Tuning an antibody against a DUF4242 domain

The surface this antibody covers is a patchwork of helices, loops and short stretches of strand, where lysines and glutamates sit alongside a few nonpolar side chains. It belongs to a DUF4242 domain-containing protein from Candidatus Curtissbacteria. Every structure here is modelled, and every effect on binding comes from a computed assessment of the interface, with nothing measured.

The target: MPFFIGVHKFPQALSDEEIEGKWAKYKQSCATLGIKPVKLHYNGAKASAFCETEASSEEEVTKAHEAAGLTVDEVIETKAAAKI

The starting antibody Fv: VH: QVQLVQSGAEVKKPGSSVKVSCKASGGSSSINGISWVRQAPGQGLEWMGGIMTNSGRTNYAQKFQGRVTITADESTSTAYMELSSLRSEDTAVYYCARILPGQSISHFDVWGKGTTVTVSS VL: QSVLTQPPSVSAAPGQKVTISCSGSSSNVGFHDVSWYQQLPGTAPKLLIYDNSKRLSGIPDRFSGSKSGTSATLGITGLQTGDEADYYCGTVDTSGGVEAVFGGGTKLTVL

Co-folded model of the target and the binder:
């Protein structure tokens, strides 16, 4: 299955708890839609987050954000280079 | 300082359609997301639908599904709302509002001044 | 009938405090983030609070928001006659499709 990065820029800095709360909502939406939330990379002080999702299409990732009541600035299909 | 400028008042007959425009000016050039909210005389706010311009995806309130069409033209920074099969109860002020960038689809930080649509025979 | 329930009206004297409630369900307030709007007579709504408790830039700190369970609350302290307005809560409802929803509104009178 392809992997997707959701790009998030917030209007102001967020605490770890606030961002992790948004991630928890997204994970629940993904479970309902049958897609896999893999990992969240974030920096609250820089008002940024990047969510990784394993899904069949970009549309599934966008729908999961909508069902969580969240916007997403961009959803990008990616490949990972995992090296030692 | 983004401003949303809406088209002028309209008087319509039952059974017709109306198309209201909403142009973003000032500040950043692109519209990220626009929602449409109406308010009948003496009544509360009623969300009709919205469009996320980065994806082109629309969401409509079930009450208006099949009668409302929301579109955007990024080249002119303009969103449109068309409501068909008008009835007298569609008489209201129609607002456009910007979805707060990077937040919830229900958070609207900039509002147009509203467009009055009167439906009468 | 609104998906989100607000008291139809509240009143208090200048300088006093008032709270306005917004009651929802697990498919809206209980899961999704809440916003609050002020609508002065004859004007468009204005966003006060987003993300349950964050003030929009330029909003005085005498306006506050909170949420617990399926209920959200707007607090206003140091009431001024210029605060007399209608107040609406808003959130997402996902009981059916994905919709933004508003409360029925609360008229604040400053006596």
């Amino acid at each position: 299955m392809p992997f997707f990065i959701g790009v998030h820029k917030f209007p102001q800095a967020l605490s770890d708890e606030e961002i992790e709360g948004k991630w928890a909502k997204y994970k629940q939406s993904c479970a309902t839609l049958g897609i896999k939330p893999v990992k969240l990379h974030y920096n609250g002080a820089k008002a940024s987050a990047f969510c990784e999702t394993e899904a069949s299409s970009e549309e599934e990732v966008t729908k999961a954000h909508e069902a969580a009541g969240l916007t997403v600035d961009e959803v990008i299909e990616t490949k990972a280079a995992a090296k030692i | 300082q983004v401003q949303l400028v809406q088209s002028g008042a309209e008087v319509k007959k039952p059974g017709s359609s109306v198309k209201v425009s909403c142009k973003a000016s000032g500040g950043s050039s692109s519209i990220n997301g626009i929602s449409w909210v109406r308010q009948a005389p003496g009544q509360g706010l009623e969300w009709m639908g919205g469009i996320m311009t980065n994806s082109g995806r629309t969401n409509y309130a079930q009450k208006f599904q099949g009668r409302v069409t929301i579109t955007a033209d990024e080249s002119t920074s303009t969103a449109y709302m068309e409501l068909s099969s008008l009835r007298s109860e569609d008489t209201a002020v129609y607002y456009c509002a910007r979805i707060l960038p990077g937040q919830s689809i229900s958070h609207f930080d900039v509002w147009g001044k509203g467009t009055t649509v009167t439906v009468s025979s | 009938q609104s998906v989100l329930t607000q008291p139809p009206s509240v009143s208090a004297a200048p300088g006093q405090k008032v709270t306005i409630s917004c009651s929802g369900s697990s498919s809206n307030v209980g899961f999704h983030d809440v916003s609050w709007y002020q609508q002065l007579p004859g004007t468009a709504p204005k966003l006060l609070i987003y993300d349950n408790s964050k003030r929009l830039s330029g909003i005085p700190d005498r306006f506050s928001g909170s949420k617990s369970g399926t209920s959200a609350t707007l607090g206003i302290t140091g009431l001024q006659t210029g605060d007399e307005a209608d107040y609406y809560c808003g959130t997402v409802d996902t009981s059916g499709g994905v919709e933004a929803v508003f409360g029925g509104g609360t008229k604040l009178t400053v006596l």

Numbering runs sequentially along each chain. Antibody residues carry a VH or VL label, and unlabelled residues are the target's. At the outset, CDR-H2 lies against an acidic region around Glu66 and Asp73, CDR-H3 follows the loop containing Gly69 and Thr71, and VL faces the helix bearing Glu18, Lys22 and Lys25. Each variant is made from, and compared with, the best design so far, called the parent.

1. VH Q103F, in CDR-H3, is predicted to be neutral. The glutamine packs against Pro11 and hydrogen-bonds to Lys22. Phenylalanine gives up that bond but touches Pro11, Leu14 and Lys22, keeping the backbone bonds to Thr71. Nearby, VL Asp33 loses its salt bridge to Lys22, so gains and losses may cancel. The parent stays.

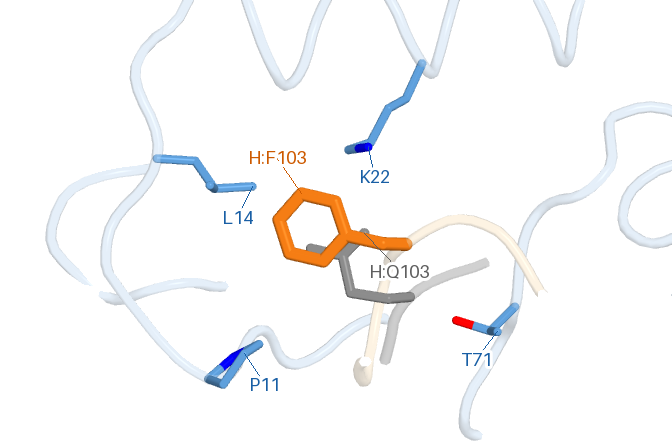
VH Q103F beside Pro11, Leu14, Lys22 and Thr71, with the old side chain in gray, the new one in orange and target residues in blue. Throughout, dashed lines are the polar contacts of just the one model drawn; the discussion ignores those that don't recur across predictions.

2. With VH R57L, in CDR-H2, computed binding goes down. Arginine lies across Thr62, Lys63 and Glu66 and forms salt bridges with Glu59 and Glu66. Leucine keeps the packing but offers no polar group to this charged helix, a likely cost that a new hydrogen bond from VH Asn59 to Glu66 does not repay.

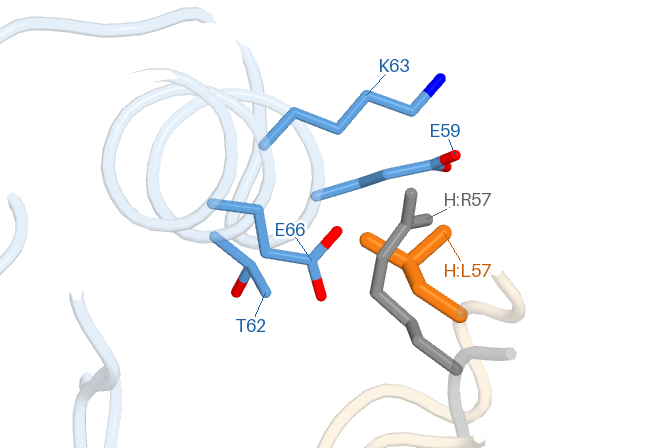
VH R57L with the target's Glu59, Thr62, Lys63 and Glu66.

3. VH R57Y, at the same position, gives a much lower predicted affinity. The model can no longer place the antibody reliably, so there are no new contacts to read. A rigid ring may fit poorly where the flexible arginine lay along the helix.

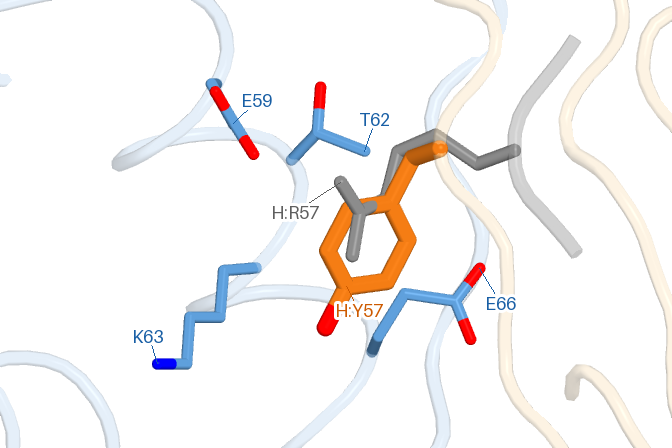
VH R57Y near Glu59, Thr62, Lys63 and Glu66.

4. VH N54Y in CDR-H2 and VL R55N in CDR-L2 are together predicted to be beneficial. VH Asn54 hydrogen-bonds to the backbone of Val72 and Asp73. Tyrosine instead lies along Asp73, Glu74 and Val75, bonding to Glu58 and the Val75 backbone. VH Ile105 also gains packing on Gly69 and Thr71, and VH Met52 shifts from Thr71 to Glu66. VL position 55 only grazes Gln12 before and after. The contacts point toward the tyrosine, but the two mutations are not tested separately. Both enter the new parent.

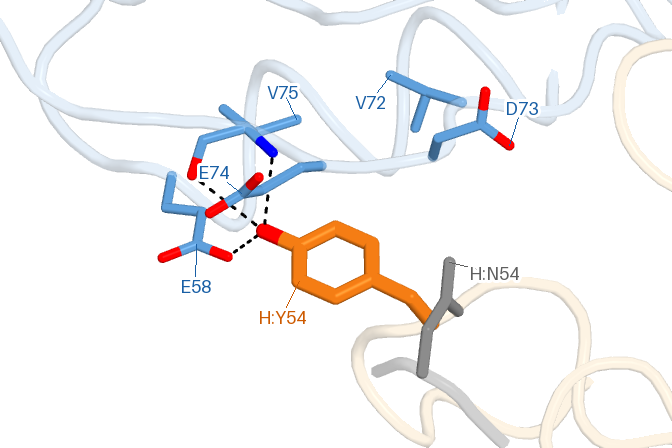
VH N54Y with Glu58 and the stretch from Val72 to Val75.

5. Computed binding goes down sharply with VL Y50Q, in the framework just before CDR-L2. The tyrosine rests on Pro11 and hydrogen-bonds to Gln12, and with glutamine no dependable pose emerges. Glutamine can still make hydrogen bonds, but it lacks the flat aromatic face that probably suits the proline.

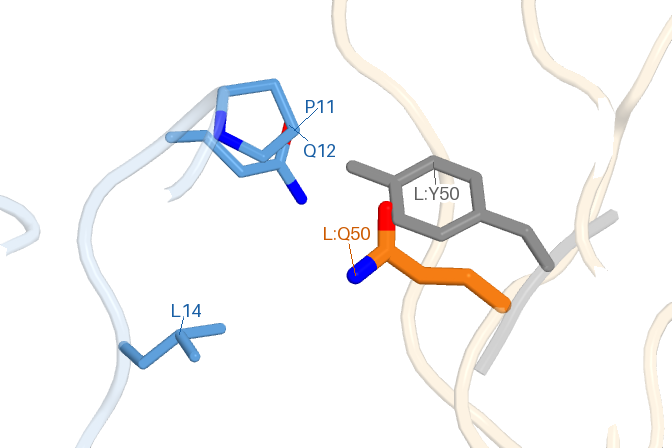
VL Y50Q beside Pro11, Gln12 and Leu14.

6. VH Y54R, in CDR-H2, is predicted to be deleterious. Arginine forms a salt bridge with Glu74 but gives up the tyrosine's packing along the strand and its bonds to Glu58 and Val75. Even on this acidic patch, a matching charge seems to be worth less than a well-seated ring.

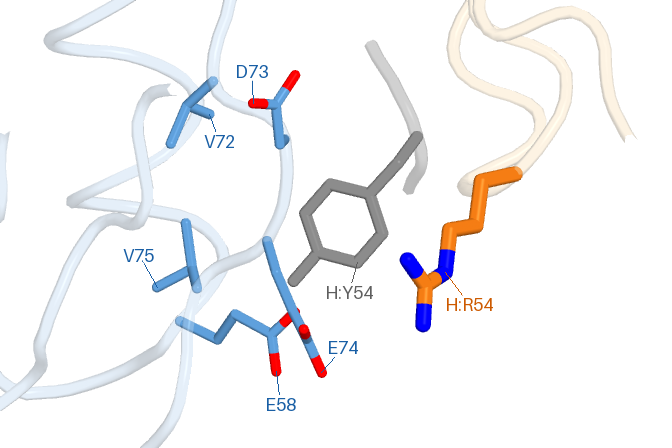
VH Y54R with Glu58, Val72, Asp73, Glu74 and Val75.

7. For VL D51I, in CDR-L2, predicted affinity is lower. The aspartate pairs with Lys22 while sitting close to the like-charged Glu18. Isoleucine removes that repulsion and packs against Glu18, but the salt bridge goes, as does the contact between VH Gln103 and Pro11. The attraction to Lys22 apparently outweighs the awkward neighbor.

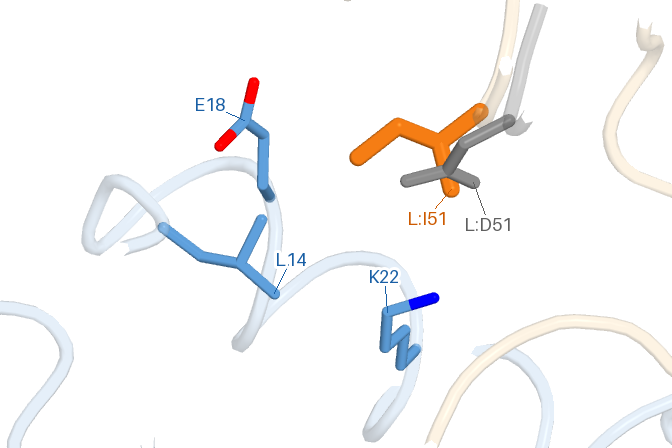
VL D51I near Leu14, Glu18 and Lys22.

8. VL K54I, also in CDR-L2, sends computed binding down. Lysine does two jobs here, laying its carbon chain against Leu14 and pairing its charged tip with Glu18. The shorter, uncharged isoleucine only brushes those residues and Gln12, which suggests the position needs reach, charge or both.

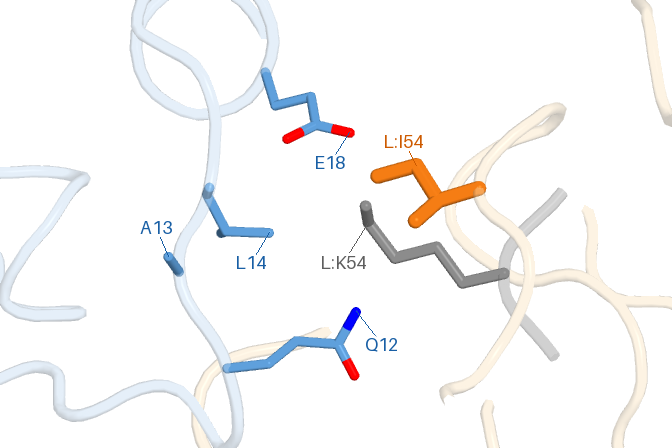
VL K54I with Gln12, Ala13, Leu14 and Glu18.

9. The CDR-L3 mutation VL V98D is predicted to be strongly deleterious. Valine packs against Glu66, whereas the aspartate variant has no trustworthy docked structure. Placing one carboxylate against another is a plausible cause.

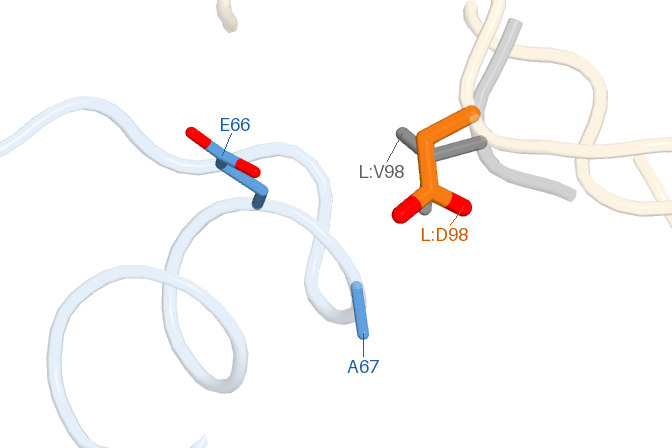
VL V98D beside Glu66 and Ala67.

10. With VL D33H, in CDR-L1, predicted affinity is lower. The aspartate forms salt bridges with both Lys22 and Lys25, while histidine merely packs against Lys25. VL Phe31 picks up a backbone hydrogen bond to Lys25, but this seems a poor substitute for the negative charge.

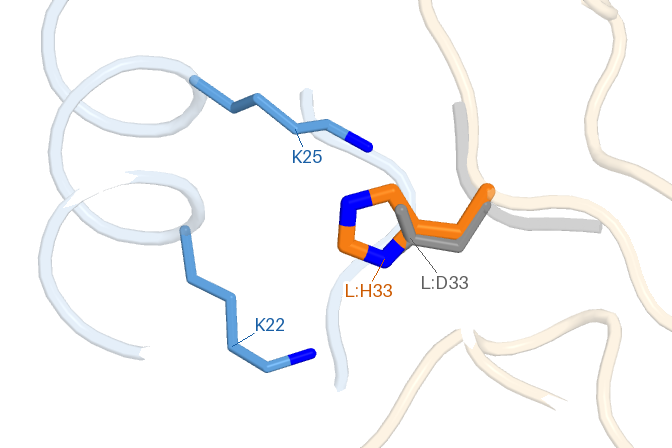
VL D33H with Lys22 and Lys25.

11. Computed binding goes far down for VL D33L, at the same site. The model is unsure where the antibody sits. Leucine has neither the charge of aspartate nor the polarity of histidine, and the three outcomes fit a pair of lysines that prefers an acidic partner.

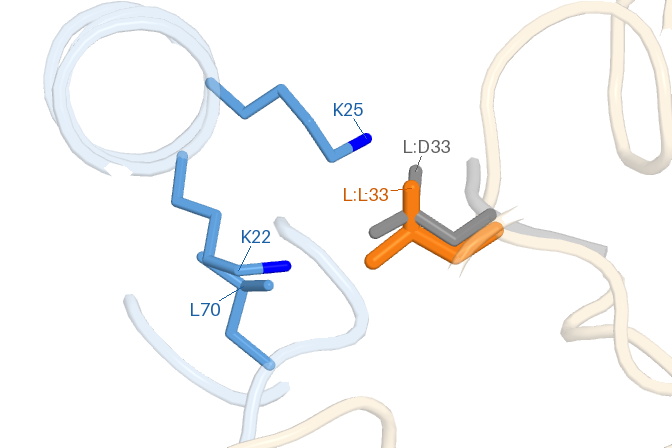
VL D33L near Lys22, Lys25 and Leu70.

12. VL F31L, in CDR-L1, leaves predicted affinity much lower. The phenylalanine ring covers Lys25 and Gln28, but leucine hardly reaches Lys25. Across the interface, VH Tyr54 trades its bonds to Glu58 and Val75 for one to Thr62. The broad ring may therefore help set the angle of the whole antibody.

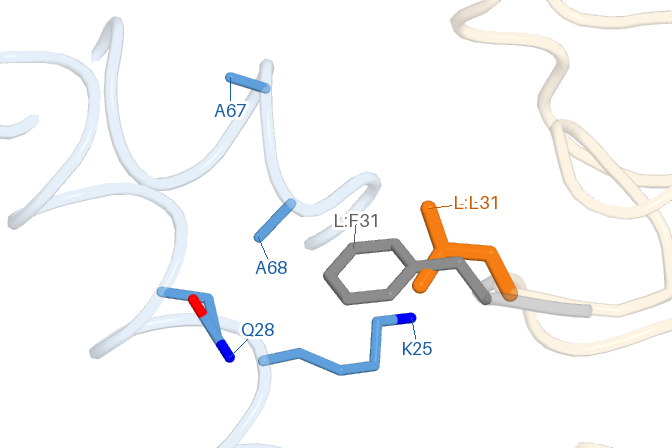
VL F31L with Lys25, Gln28, Ala67 and Ala68.

13. VH S104D, in CDR-H3, is predicted to be highly deleterious. Serine hydrogen-bonds to the backbone of Gly69, and the aspartate variant yields no convincing complex. Aspartate is larger and cannot donate a hydrogen bond to a backbone carbonyl, which may matter more than having Lys22 and Lys25 nearby.

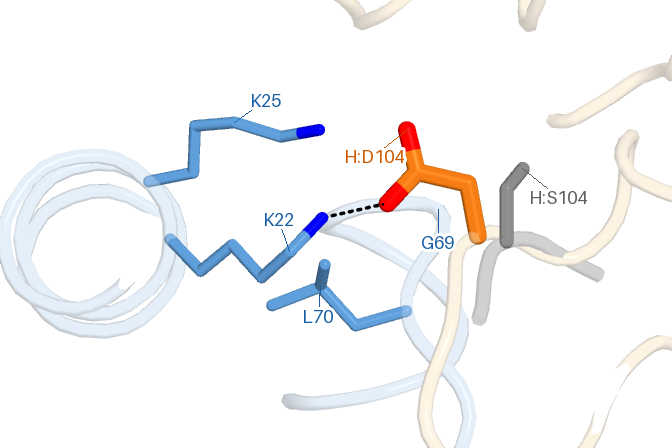
VH S104D near Lys22, Lys25, Gly69 and Leu70.

14. With VL A100I, in CDR-L3, computed binding goes up. Neither side chain makes a steady contact with the target. Elsewhere, VL Thr94 gains packing on Ala67 and VL Tyr50 loses it on Pro11. These contacts do not clearly explain the result, though an indirect effect on loop shape is possible. The mutation joins the parent.

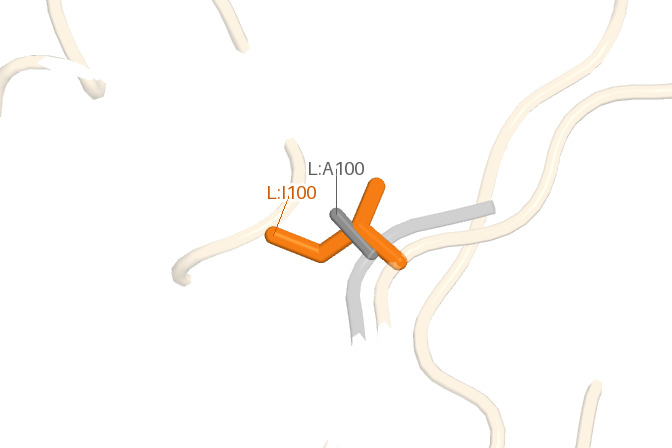
VL A100I, with no target residue close enough to be drawn.

15. VH Q103M, in CDR-H3, gives a higher predicted affinity. Methionine forgoes the glutamine's hydrogen bond to Lys22 and extends the packing from Pro11 to Phe10 and Leu14, with the backbone bonds to Thr71 intact. VL Tyr50 regains Pro11, and VL Lys54 adds contact with Gln12. A flexible nonpolar chain appears to suit this hydrophobic patch, and the variant becomes the parent.

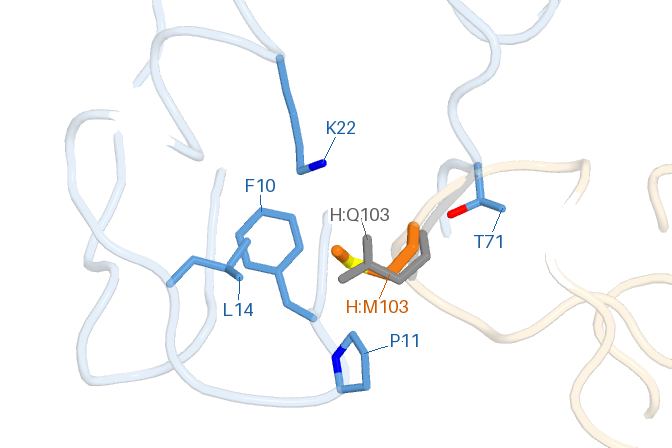
VH Q103M with Phe10, Pro11, Leu14, Lys22 and Thr71.

16. VH M103F, at that same position, is predicted to be strongly deleterious. The ring misses Phe10 and lies against Lys22. As in variant 1, VL Asp33 loses its salt bridge to Lys22 and VL Tyr50 comes off Pro11. Phenylalanine matched glutamine earlier but falls well short of methionine here, probably because the rigid ring disturbs its neighbors.

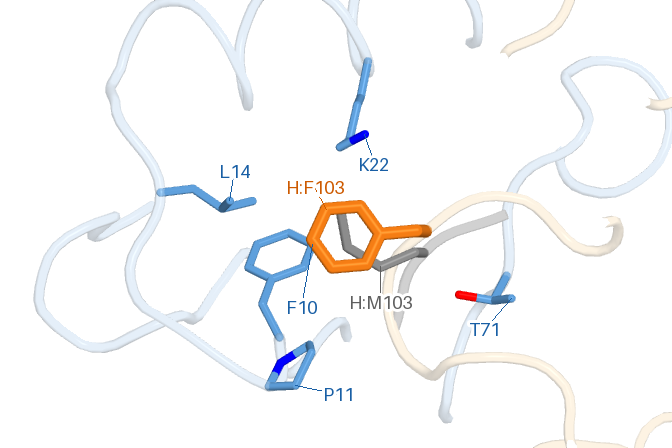
VH M103F beside Phe10, Pro11, Leu14, Lys22 and Thr71.

17. For VH S55Q, in CDR-H2, computed binding is about unchanged. Serine only skims Thr62, while the longer glutamine reaches Glu58, packing against it and forming a hydrogen bond. That contact may gain little over solvation by water, and the parent keeps its serine.

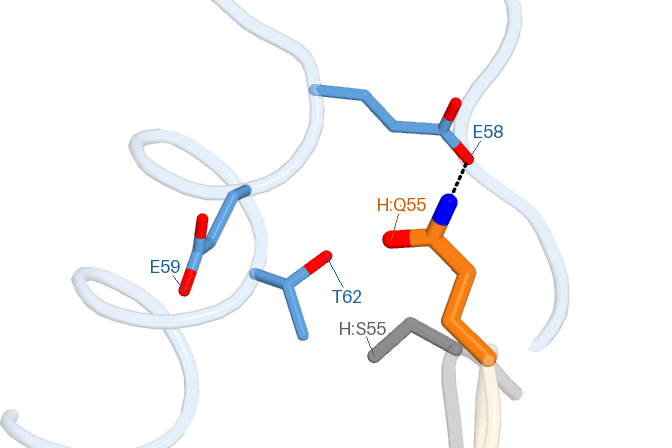
VH S55Q near Glu58, Glu59 and Thr62.

18. VH R57S, in CDR-H2, is predicted to be neutral. Both salt bridges disappear, but serine hydrogen-bonds to Lys63 and Glu66, and the VH Thr58 backbone also bonds to Lys63. VH Tyr54 swaps its bonds to Glu58 and Val75 for one to Thr62. Taken with the leucine and tyrosine variants, made in an earlier parent, this suggests that a small or flexible polar residue fits here and that charge is optional. Arginine is retained.

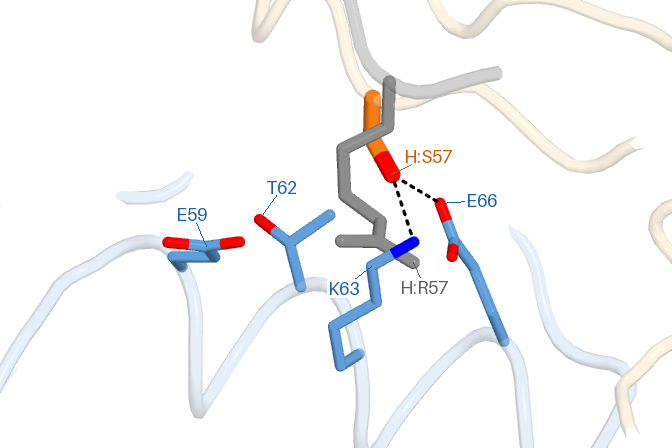
VH R57S with Glu59, Thr62, Lys63 and Glu66.

The best design overall is variant 15, carrying VH N54Y, VH Q103M, VL R55N and VL A100I. Its computed binding is far stronger than that of the starting antibody, and its interface is modelled with confidence.

Its sequence: VH: QVQLVQSGAEVKKPGSSVKVSCKASGGSSSINGISWVRQAPGQGLEWMGGIMTYSGRTNYAQKFQGRVTITADESTSTAYMELSSLRSEDTAVYYCARILPGMSISHFDVWGKGTTVTVSS VL: QSVLTQPPSVSAAPGQKVTISCSGSSSNVGFHDVSWYQQLPGTAPKLLIYDNSKNLSGIPDRFSGSKSGTSATLGITGLQTGDEADYYCGTVDTSGGVEIVFGGGTKLTVL

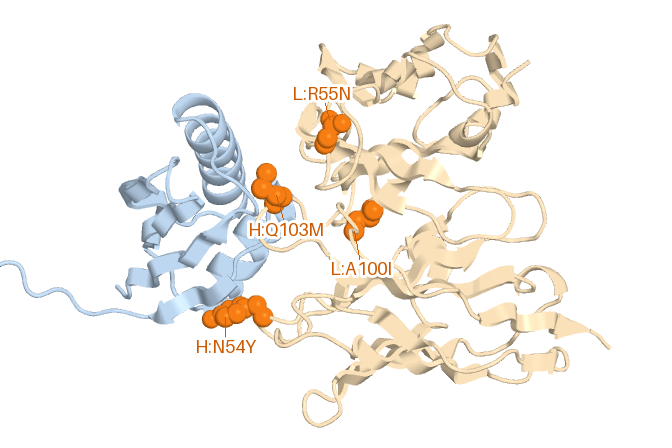
The final complex, with the target in pale blue, the antibody in pale orange and the side chains that differ from the start as orange spheres.

So what does this target want? Along its charged helix, the predictions favor complementary charges: aspartates at VL 33 and VL 51 for Lys22 and Lys25, and lysine at VL 54 for Glu18. They favor aromatic rings at VL 31 over Lys25 and Gln28, at VL 50 on Pro11, and at VH 54 along the strand from Asp73 to Val75.

In the center, the favored arrangement is a CDR-H3 backbone bonded to Thr71, a small hydrogen-bond donor at VH 104 for Gly69, and a flexible methionine at VH 103 against Phe10, Pro11 and Leu14. VH 57 does about equally well with arginine or serine, VH 55 accepts serine or glutamine, and isoleucine is preferred to alanine at VL 100 despite making no steady contact.

The predictions argue against aspartate at VL 98 or VH 104, leucine or tyrosine at VH 57, and phenylalanine in place of methionine at VH 103. They also discourage giving up any of the three rings or replacing the VL salt bridges with nonpolar side chains.